Mutations at the interface of a nanobody designed against an Asp23 family protein

A lone glutamine stands out among the threonines and mostly nonpolar residues of a largely helical site on the target, an Asp23 family protein from Actinomycetes with a cell envelope-related function. All structures here were predicted, and changes in binding were judged by a computational model rather than measured.

Target sequence: MTAPDLPTGTDVPTQSYGGEGTAAPDGTTADVVAAAVLAVPGVTGLHGGAFGEVGTYLPGRRVSGVRLGASTQVHVTVAMGSDVLAVAGQVRDTVSTLLGGPVEVVVEDITPTTPR

Starting nanobody sequence: QLQLVESGGGLVQAGGSMRLSCAASGSLPDYLDGWHRQAPGKQRELVAAIYDGATAYDDSVKGRFTISRDNTKNTVYLQMNSLKVEDTAVYYCARLDLGSGGKWYWGQGTQVTVSS

Here is the predicted structure of the unmutated complex.
Amino acid sequence: MTAPDLPTGTDVPTQSYGGEGTAAPDGTTADVVAAAVLAVPGVTGLHGGAFGEVGTYLPGRRVSGVRLGASTQVHVTVAMGSDVLAVAGQVRDTVSTLLGGPVEVVVEDITPTTPR
Amino acid sequence: QLQLVESGGGLVQAGGSMRLSCAASGSLPDYLDGWHRQAPGKQRELVAAIYDGATAYDDSVKGRFTISRDNTKNTVYLQMNSLKVEDTAVYYCARLDLGSGGKWYWGQGTQVTVSS
Repeated sequence: MTAPDLPTGTDVPTQSYGGEGTAAPDGTTADVVAAAVLAVPGVTGLHGGAFGEVGTYLPGRRVSGVRLGASTQVHVTVAMGSDVLAVAGQVRDTVSTLLGGPVEVVVEDITPTTPR
Repeated sequence: QLQLVESGGGLVQAGGSMRLSCAASGSLPDYLDGWHRQAPGKQRELVAAIYDGATAYDDSVKGRFTISRDNTKNTVYLQMNSLKVEDTAVYYCARLDLGSGGKWYWGQGTQVTVSS
């Protein structure tokens, strides 16, 4: 039995940045931050705040839970049973090392759905 | 243990081009690559980062610098065009291990000097 045909090219989902065309805003910083945050063990998601006020707006899309500026703000949800302070500390250290500036981490919620 | 080794730095005239290479000795199942730089008396700053097709660039280098990765050689590159005197710095390759607690790996740095 042969495997089904697969699309040629990328075998991993990637975000498209081929939007407007000329001077696309750099939402790629927010995307890179989001990827780094989501990979921290214990993080279950990015959270846009109680009113959806935390995020980075890009052409045709939004990165929730990441606000860039003089300091970087990152809002996350964390897995139930995790050491919440340790997870938040790792998020802060990861983003601070990546961007080189002050980082604020807010844990918005504890979720019962966890990675294994 | 993963090691990162930068090469390609040196002296270049303003307006010129240079390519930095960062060879990794070892593999990680999931990682983010970056180039950072530190000029004398300044904080280390992100120059460019790449993960899963998403890229980020410092505003001062957008349109002039390009980060890329060759997975078959386990190597990340920084193509630097239209170099300016203010690009003079030690350039560091960095890799973030996304799969095991967010450990950062750093190269030793390579000096780039842009003369007018």

Residues were numbered sequentially along each chain, without an antibody scheme. In the starting binder, L32 of CDR1 lay against target V32. In CDR2, Y51 met target A35, A56 met target T29 and V32, and the T55 backbone hydrogen-bonded to target T28. In CDR3, L96 rested on target T94, L98 on target A39, and W104 on target T97 and L98, while the G101 backbone hydrogen-bonded to target Q90. Framework H36 hydrogen-bonded to the backbone of target T97 and L98, and framework W106 touched target T97. Each round mutated the current lead, initially this binder, and mutations were carried forward only when the variant came out ahead.

Round 1 combined A54R, L96E, G101E and G102S and came out far behind in the prediction. The variant could not be placed reliably on the target. Binder L96 had covered target T94, so a charge there may have been costly to bury, though no mutation was tested alone.

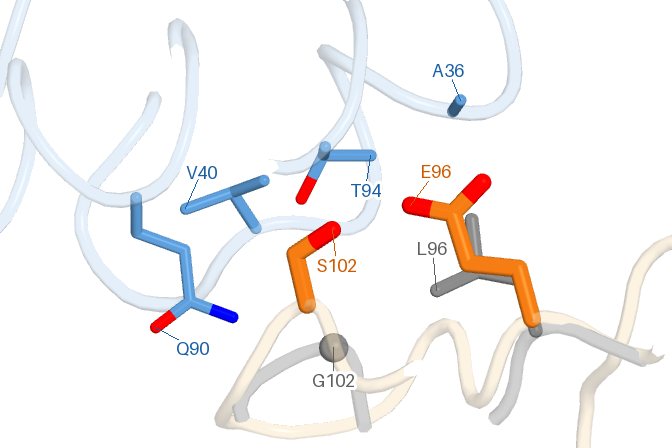
L96E and G102S overlaid on the earlier pose, with old side chains in gray, new ones in orange, and target A36, V40, Q90 and T94 in blue. In every panel, a dashed line is a polar contact in that particular model; the description keeps to bonds found in a majority of the models.

In round 2, D52F, A54F, T55L and W104N put the variant far behind in the prediction, without a dependable pose. CDR2 became much more hydrophobic, while CDR3 lost the ring that had covered target T97 and L98. Either change could have contributed.

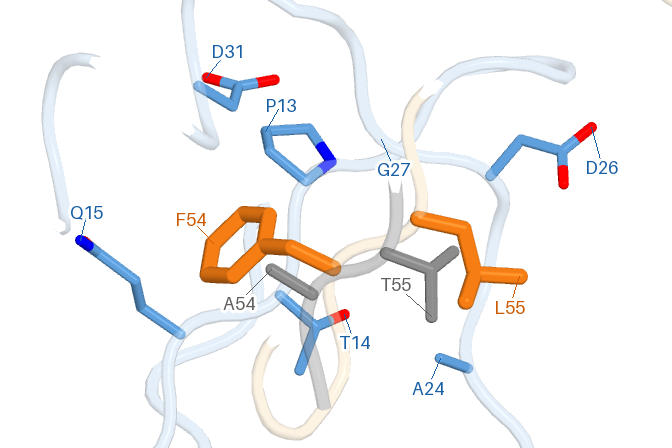
A54F and T55L with target P13, T14, Q15, A24, D26, G27 and D31.

Round 3 tested A54G, which came out about level with the current lead. The alanine had only grazed target D31 and V32, and the glycine brushed target T28 in a shifted pose. The methyl group apparently contributed little.

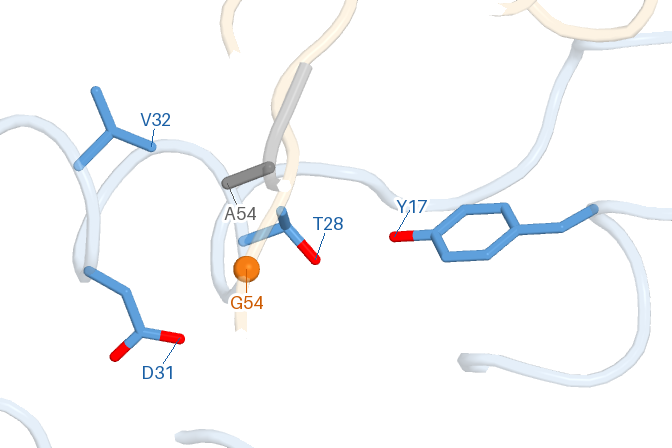
A54G with target Y17, T28, D31 and V32.

With T55L, L98V, G101F and W104L, round 4 fell far behind in the prediction. No trustworthy pose emerged. The binder's side chains facing target A39, T97 and L98 had shrunk, and the flexible glycine bonded to target Q90 had become bulky, which together may have unseated CDR3.

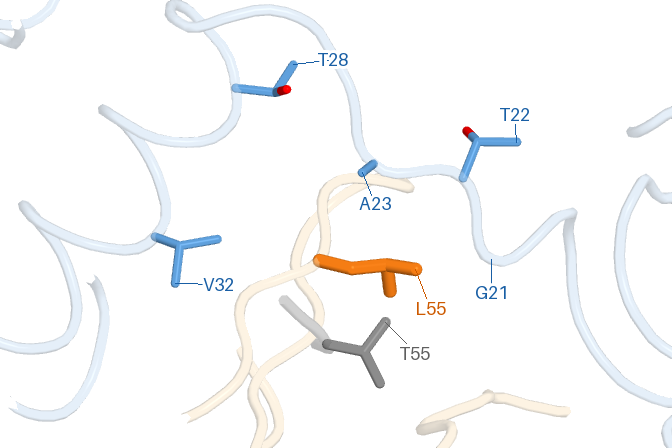
T55L with target G21, T22, A23, T28 and V32.

Round 5 introduced L32I, D52G, A54S and A56F, and the prediction placed it far behind. Binder A56 had fitted against target T29 and V32, where a phenyl ring may have lacked room, but the new pose was too uncertain to confirm this.

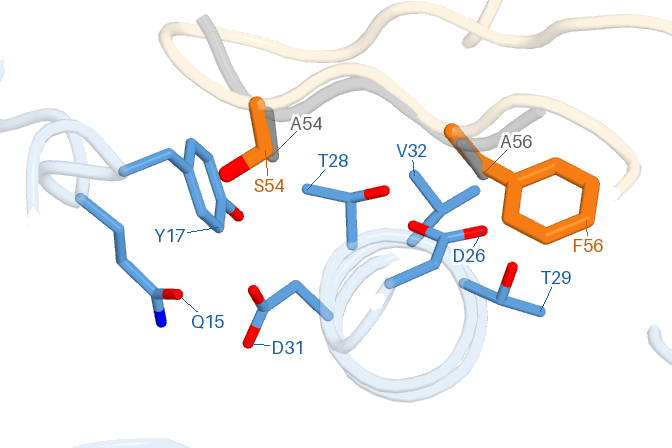
A56F and A54S overlaid on the earlier pose, with target Q15, Y17, D26, T28, T29, D31 and V32.

The CDR2 mutations D52E, G53D, T55I and A56D came out behind in round 6. The complex was not modelled with confidence. Added negative charge plausibly suited neither the nonpolar target V32, which binder A56 had touched, nor the nearby acidic target D31.

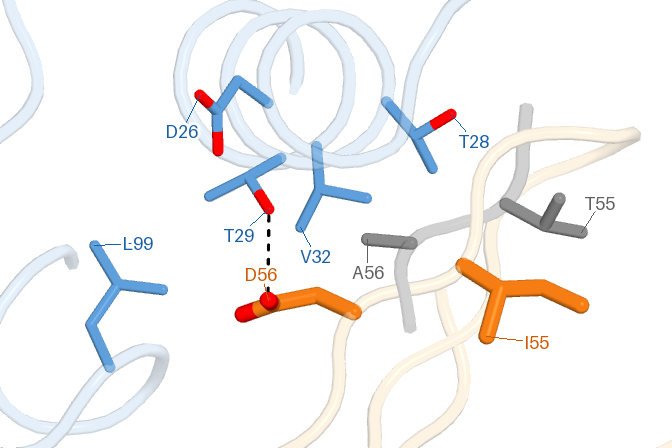
A56D and T55I with target D26, T28, T29, V32 and L99.

In round 7, L98W alone left the binder far behind in the prediction. This CDR3 leucine had rested on target A39, and with tryptophan no reliable pose remained. The indole was probably too large for that spot on the helix.

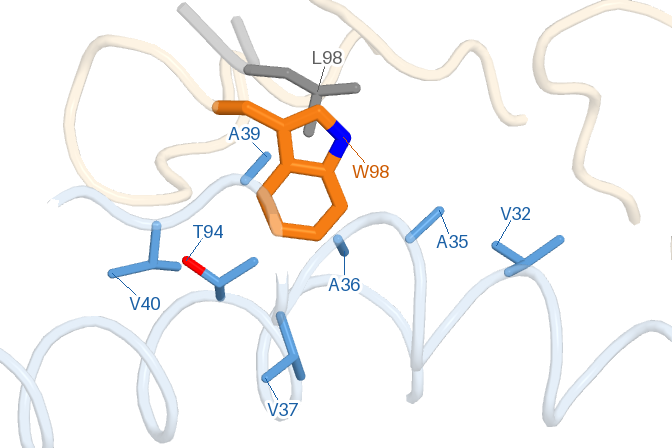
L98W overlaid on the earlier pose, with target V32, A35, A36, V37, A39, V40 and T94.

Round 8 tested G102P, which came out far ahead in the prediction and became the current lead. The CDR3 glycine had scarcely reached target T94, whereas proline, in a shifted pose, nestled against target V40, P41, Q90 and T94. Its compact nonpolar ring likely filled space that glycine had left empty, and it may also have steadied the loop.

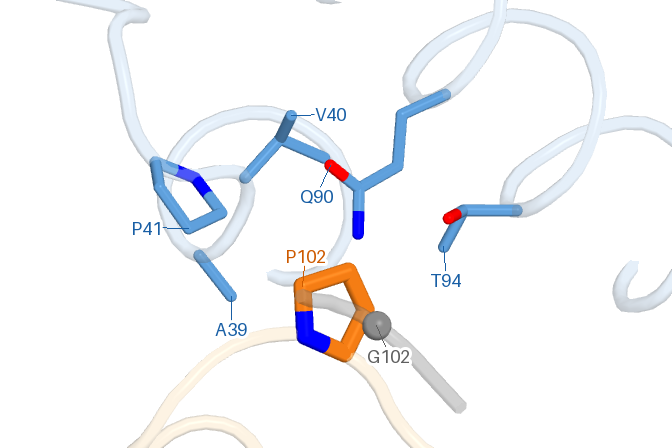
G102P with target A39, V40, P41, Q90 and T94.

L96F, in round 9, came out far behind the current lead. Phenylalanine kept the leucine's contacts with target A36 and T94, but binder P102 no longer sat against that threonine. The larger ring appeared to hold its place at a neighbor's expense.

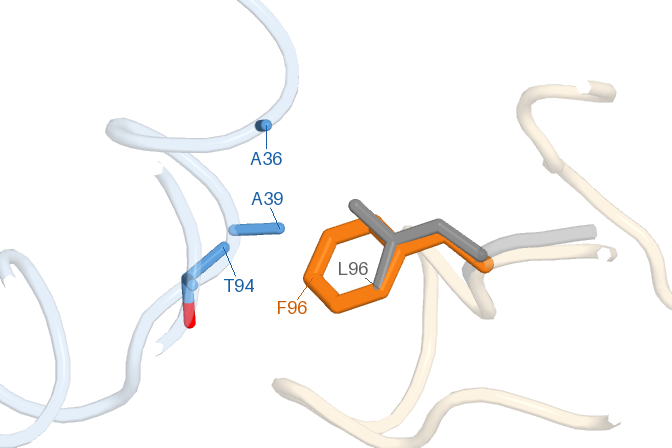
L96F with target A36, A39 and T94.

Round 10 combined Y51L, Y57N, L96S and P102M and finished far behind in the prediction, with no credible pose. It removed the binder's aromatic ring from target A35, its leucine from target A36 and T94, and its proline from beside target V40. Disturbing so much nonpolar contact was a likely cause.

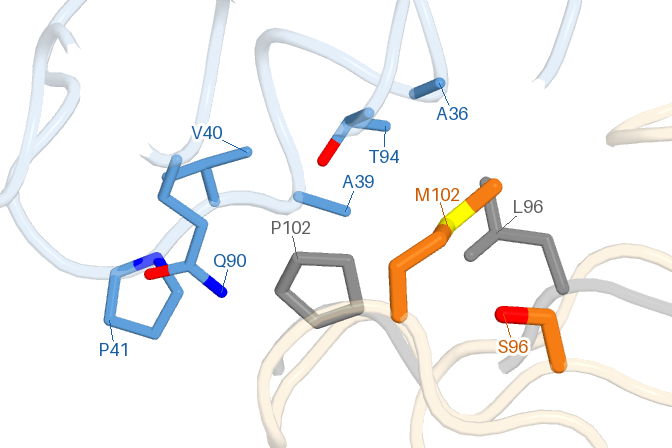
P102M and L96S with target A36, A39, V40, P41, Q90 and T94.

For round 11, L32I, A56Y, P102G and W104F gave a variant that came out far behind. Binder I32 still met target V32, and F104 covered target T94, T97 and L98. However, Y56 kept only target T29, and G102 gave up the proline's packing. As the pose moved, binder G101 regained its hydrogen bond to target Q90, while H36 lost its bonds to the target backbone. Given round 8, the return to glycine probably explained part of the decline.

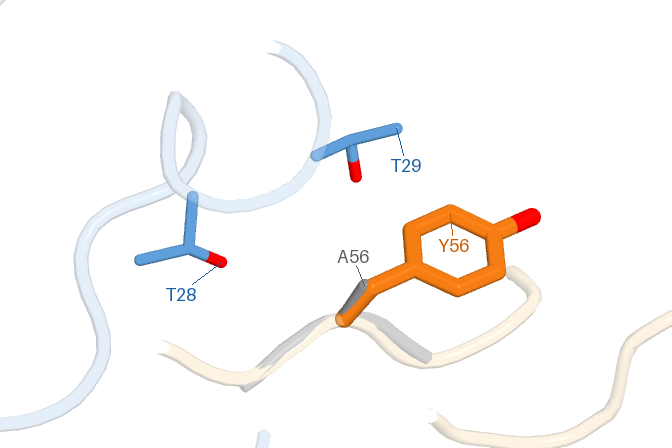
A56Y with target T28 and T29, the old binder overlaid on the new pose.

Round 12 tested L32V, and the prediction put it far behind. The shorter CDR1 side chain hardly reached target V32, the pose shifted, and binder A56 also lost its hold on that valine. Position 32 seemed to need more nonpolar reach than valine offered.

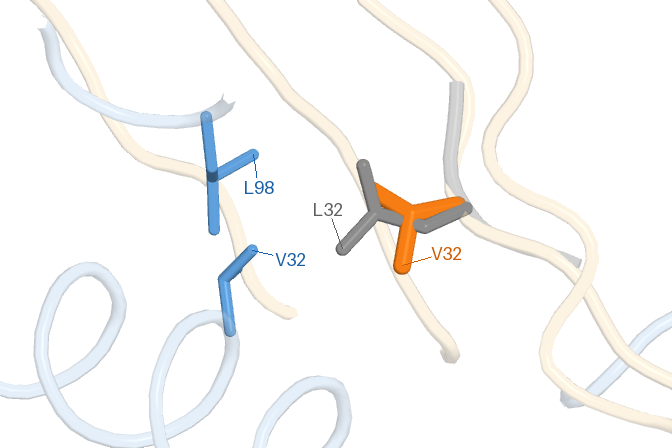
L32V with target V32 and L98, the old binder overlaid on the new pose.

Round 13 combined L32I, T55H, P102V and W104F, came out ahead in the prediction, and supplied the new current lead. Binder I32 reached target A36 as well as V32. V102 lay against target A39, V40 and T94, giving up the proline's contacts with P41 and Q90, and F104 added target T94 to the tryptophan's contacts. H55, like the threonine before it, only skimmed the target.

Elsewhere, binder H36 settled against target L98, A49 met target V32, and framework L46 formed a backbone-to-backbone hydrogen bond with target L99. Binder H36 lost its bond to target T97, and L96 its contact with target A36. A closer overall nonpolar fit plausibly outweighed these losses, but no single mutation could be credited.

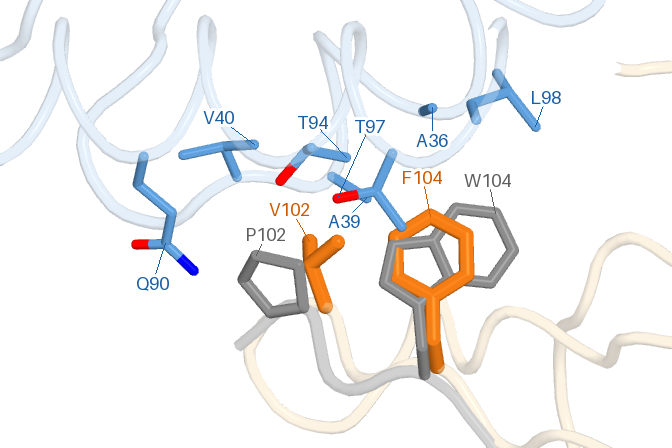
P102V and W104F with target A36, A39, V40, Q90, T94, T97 and L98.

In round 14, A54S left the prediction essentially unchanged and was not kept. Alanine had lightly touched target G27, and serine grazed target D26 and G27 in a shifted pose, again suggesting a peripheral position.

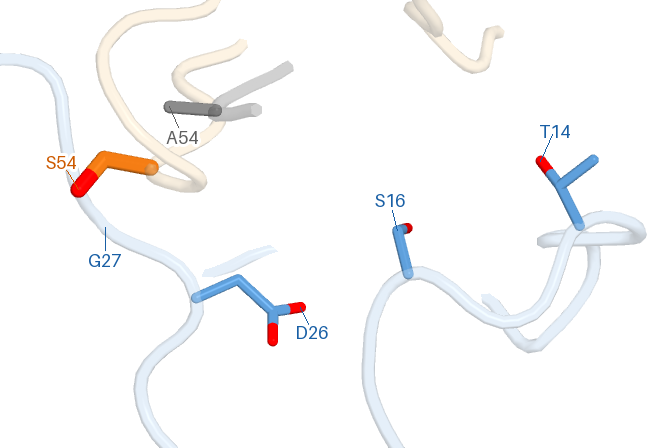
A54S with target T14, S16, D26 and G27.

D52L, L98V, G101P and V102I came out far behind in round 15. Binder position 52 stayed clear of the target, and V98 still met target A39. In the shifted pose, however, P101 lost the glycine's hydrogen bond to target Q90, and I102 lost target T94. Proline restricts the backbone and lacks an amide hydrogen, so it may have distorted this part of CDR3.

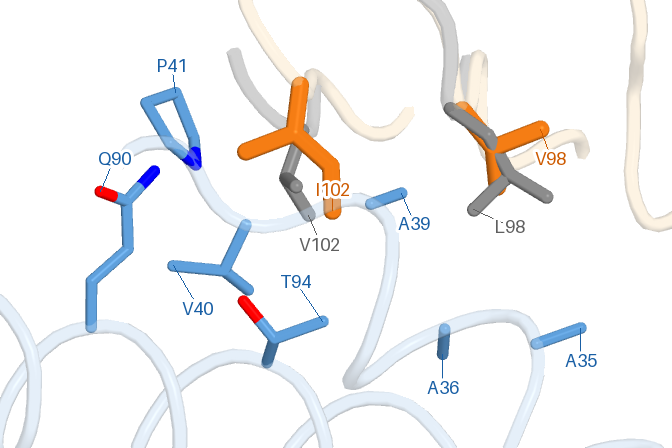
V102I and L98V with target A35, A36, A39, V40, P41, Q90 and T94, the old binder overlaid on the new pose.

Round 16 introduced H55S, Y57L, G101M and V102F and fell behind in the prediction. Binder positions 55 and 57 remained marginal, and F102 added target P41 and Q90 to the valine's contacts. Yet the pose moved, M101 lost the backbone bond to target Q90, and H36 no longer pressed against target L98. The wider contact at 102 apparently did not compensate.

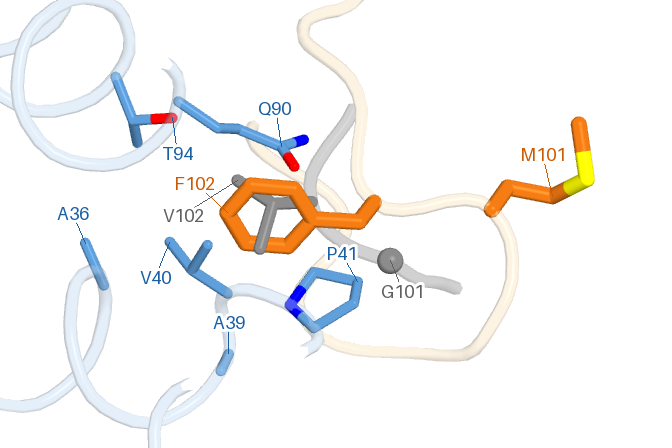
V102F and G101M with target A36, A39, V40, P41, Q90 and T94, the old binder overlaid on the new pose.

With A49V, A54V, A56N and Y57L, round 17 came out behind. Binder V49 kept target V32, V54 gained target D31, N56 added a hydrogen bond to target T29, and L57 stayed peripheral. The shifted pose brought binder L98 onto target A35, but cost the H36 packing against target L98 and the L46 bond to target L99. The CDR2 gains may have come at the framework's expense.

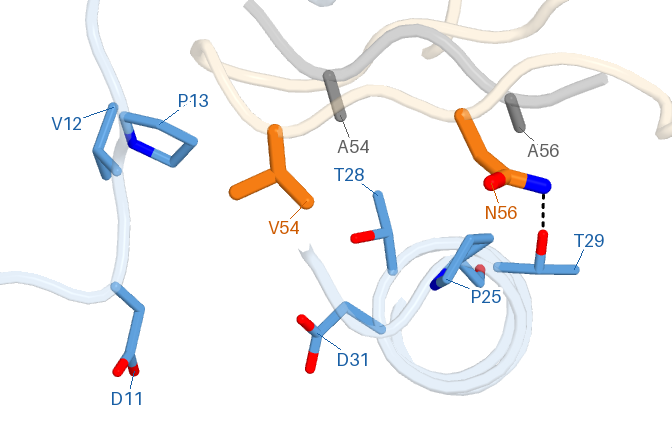
A56N and A54V with target D11, V12, P13, P25, T28, T29 and D31.

Round 18 tested G53H, which came out roughly even in the prediction and was not kept. Neither residue made lasting contact with the target, so the added ring presumably faced solvent.

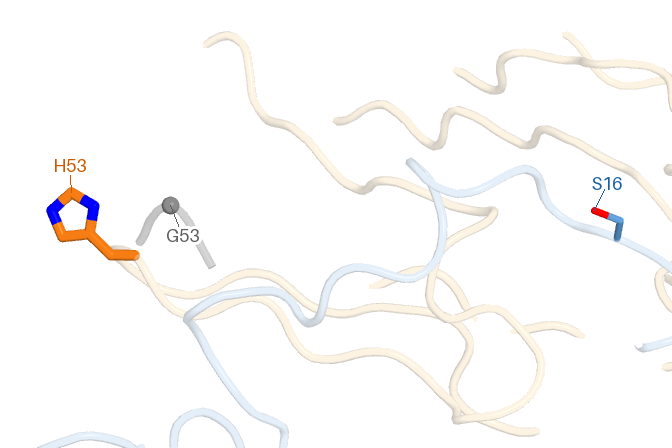
G53H with target S16.

The best design overall was that of round 13, which carried L32I, T55H, G102V and W104F relative to the start. It came out far ahead of the starting binder in the prediction, with a confidently modelled interface.

Final nanobody sequence: QLQLVESGGGLVQAGGSMRLSCAASGSLPDYIDGWHRQAPGKQRELVAAIYDGAHAYDDSVKGRFTISRDNTKNTVYLQMNSLKVEDTAVYYCARLDLGSGVKFYWGQGTQVTVSS

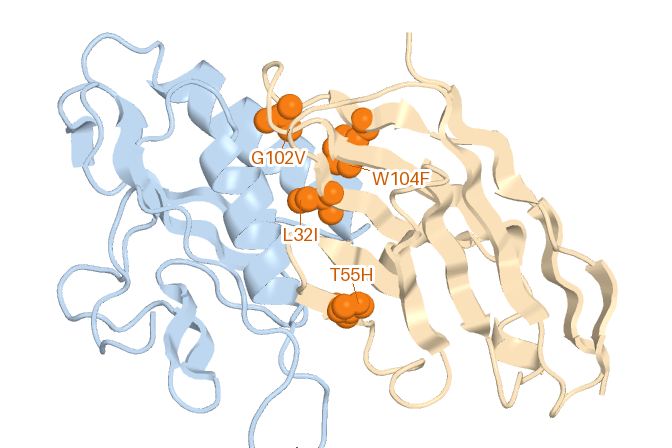
The whole final complex, with the target in pale blue, the binder in pale orange, and side chains that differ from the start as orange spheres.

Overall, the predictions favored closely sized nonpolar side chains against the target's helices. Binder position 32 did best with isoleucine or leucine against target V32, and positions 96 and 98 with leucine, facing target T94 and A39 respectively. Position 102 favored a compact valine or proline against target V40 and T94, and position 104 an aromatic ring over target T97 and L98. The best design also kept small alanines at 49 and 56, Y51 on target A35, and hydrogen bonds from binder G101, H36 and L46 to target Q90, L98 and L99, respectively. Binder positions 53 and 54 tolerated the single mutations tried, without benefit. The predictions disfavored valine at 32, glycine at 102, and the larger aromatic rings tried at 96 and 98. Replacing binder G101 or enlarging A56 also accompanied poorer predicted binding, although only in combination with other mutations.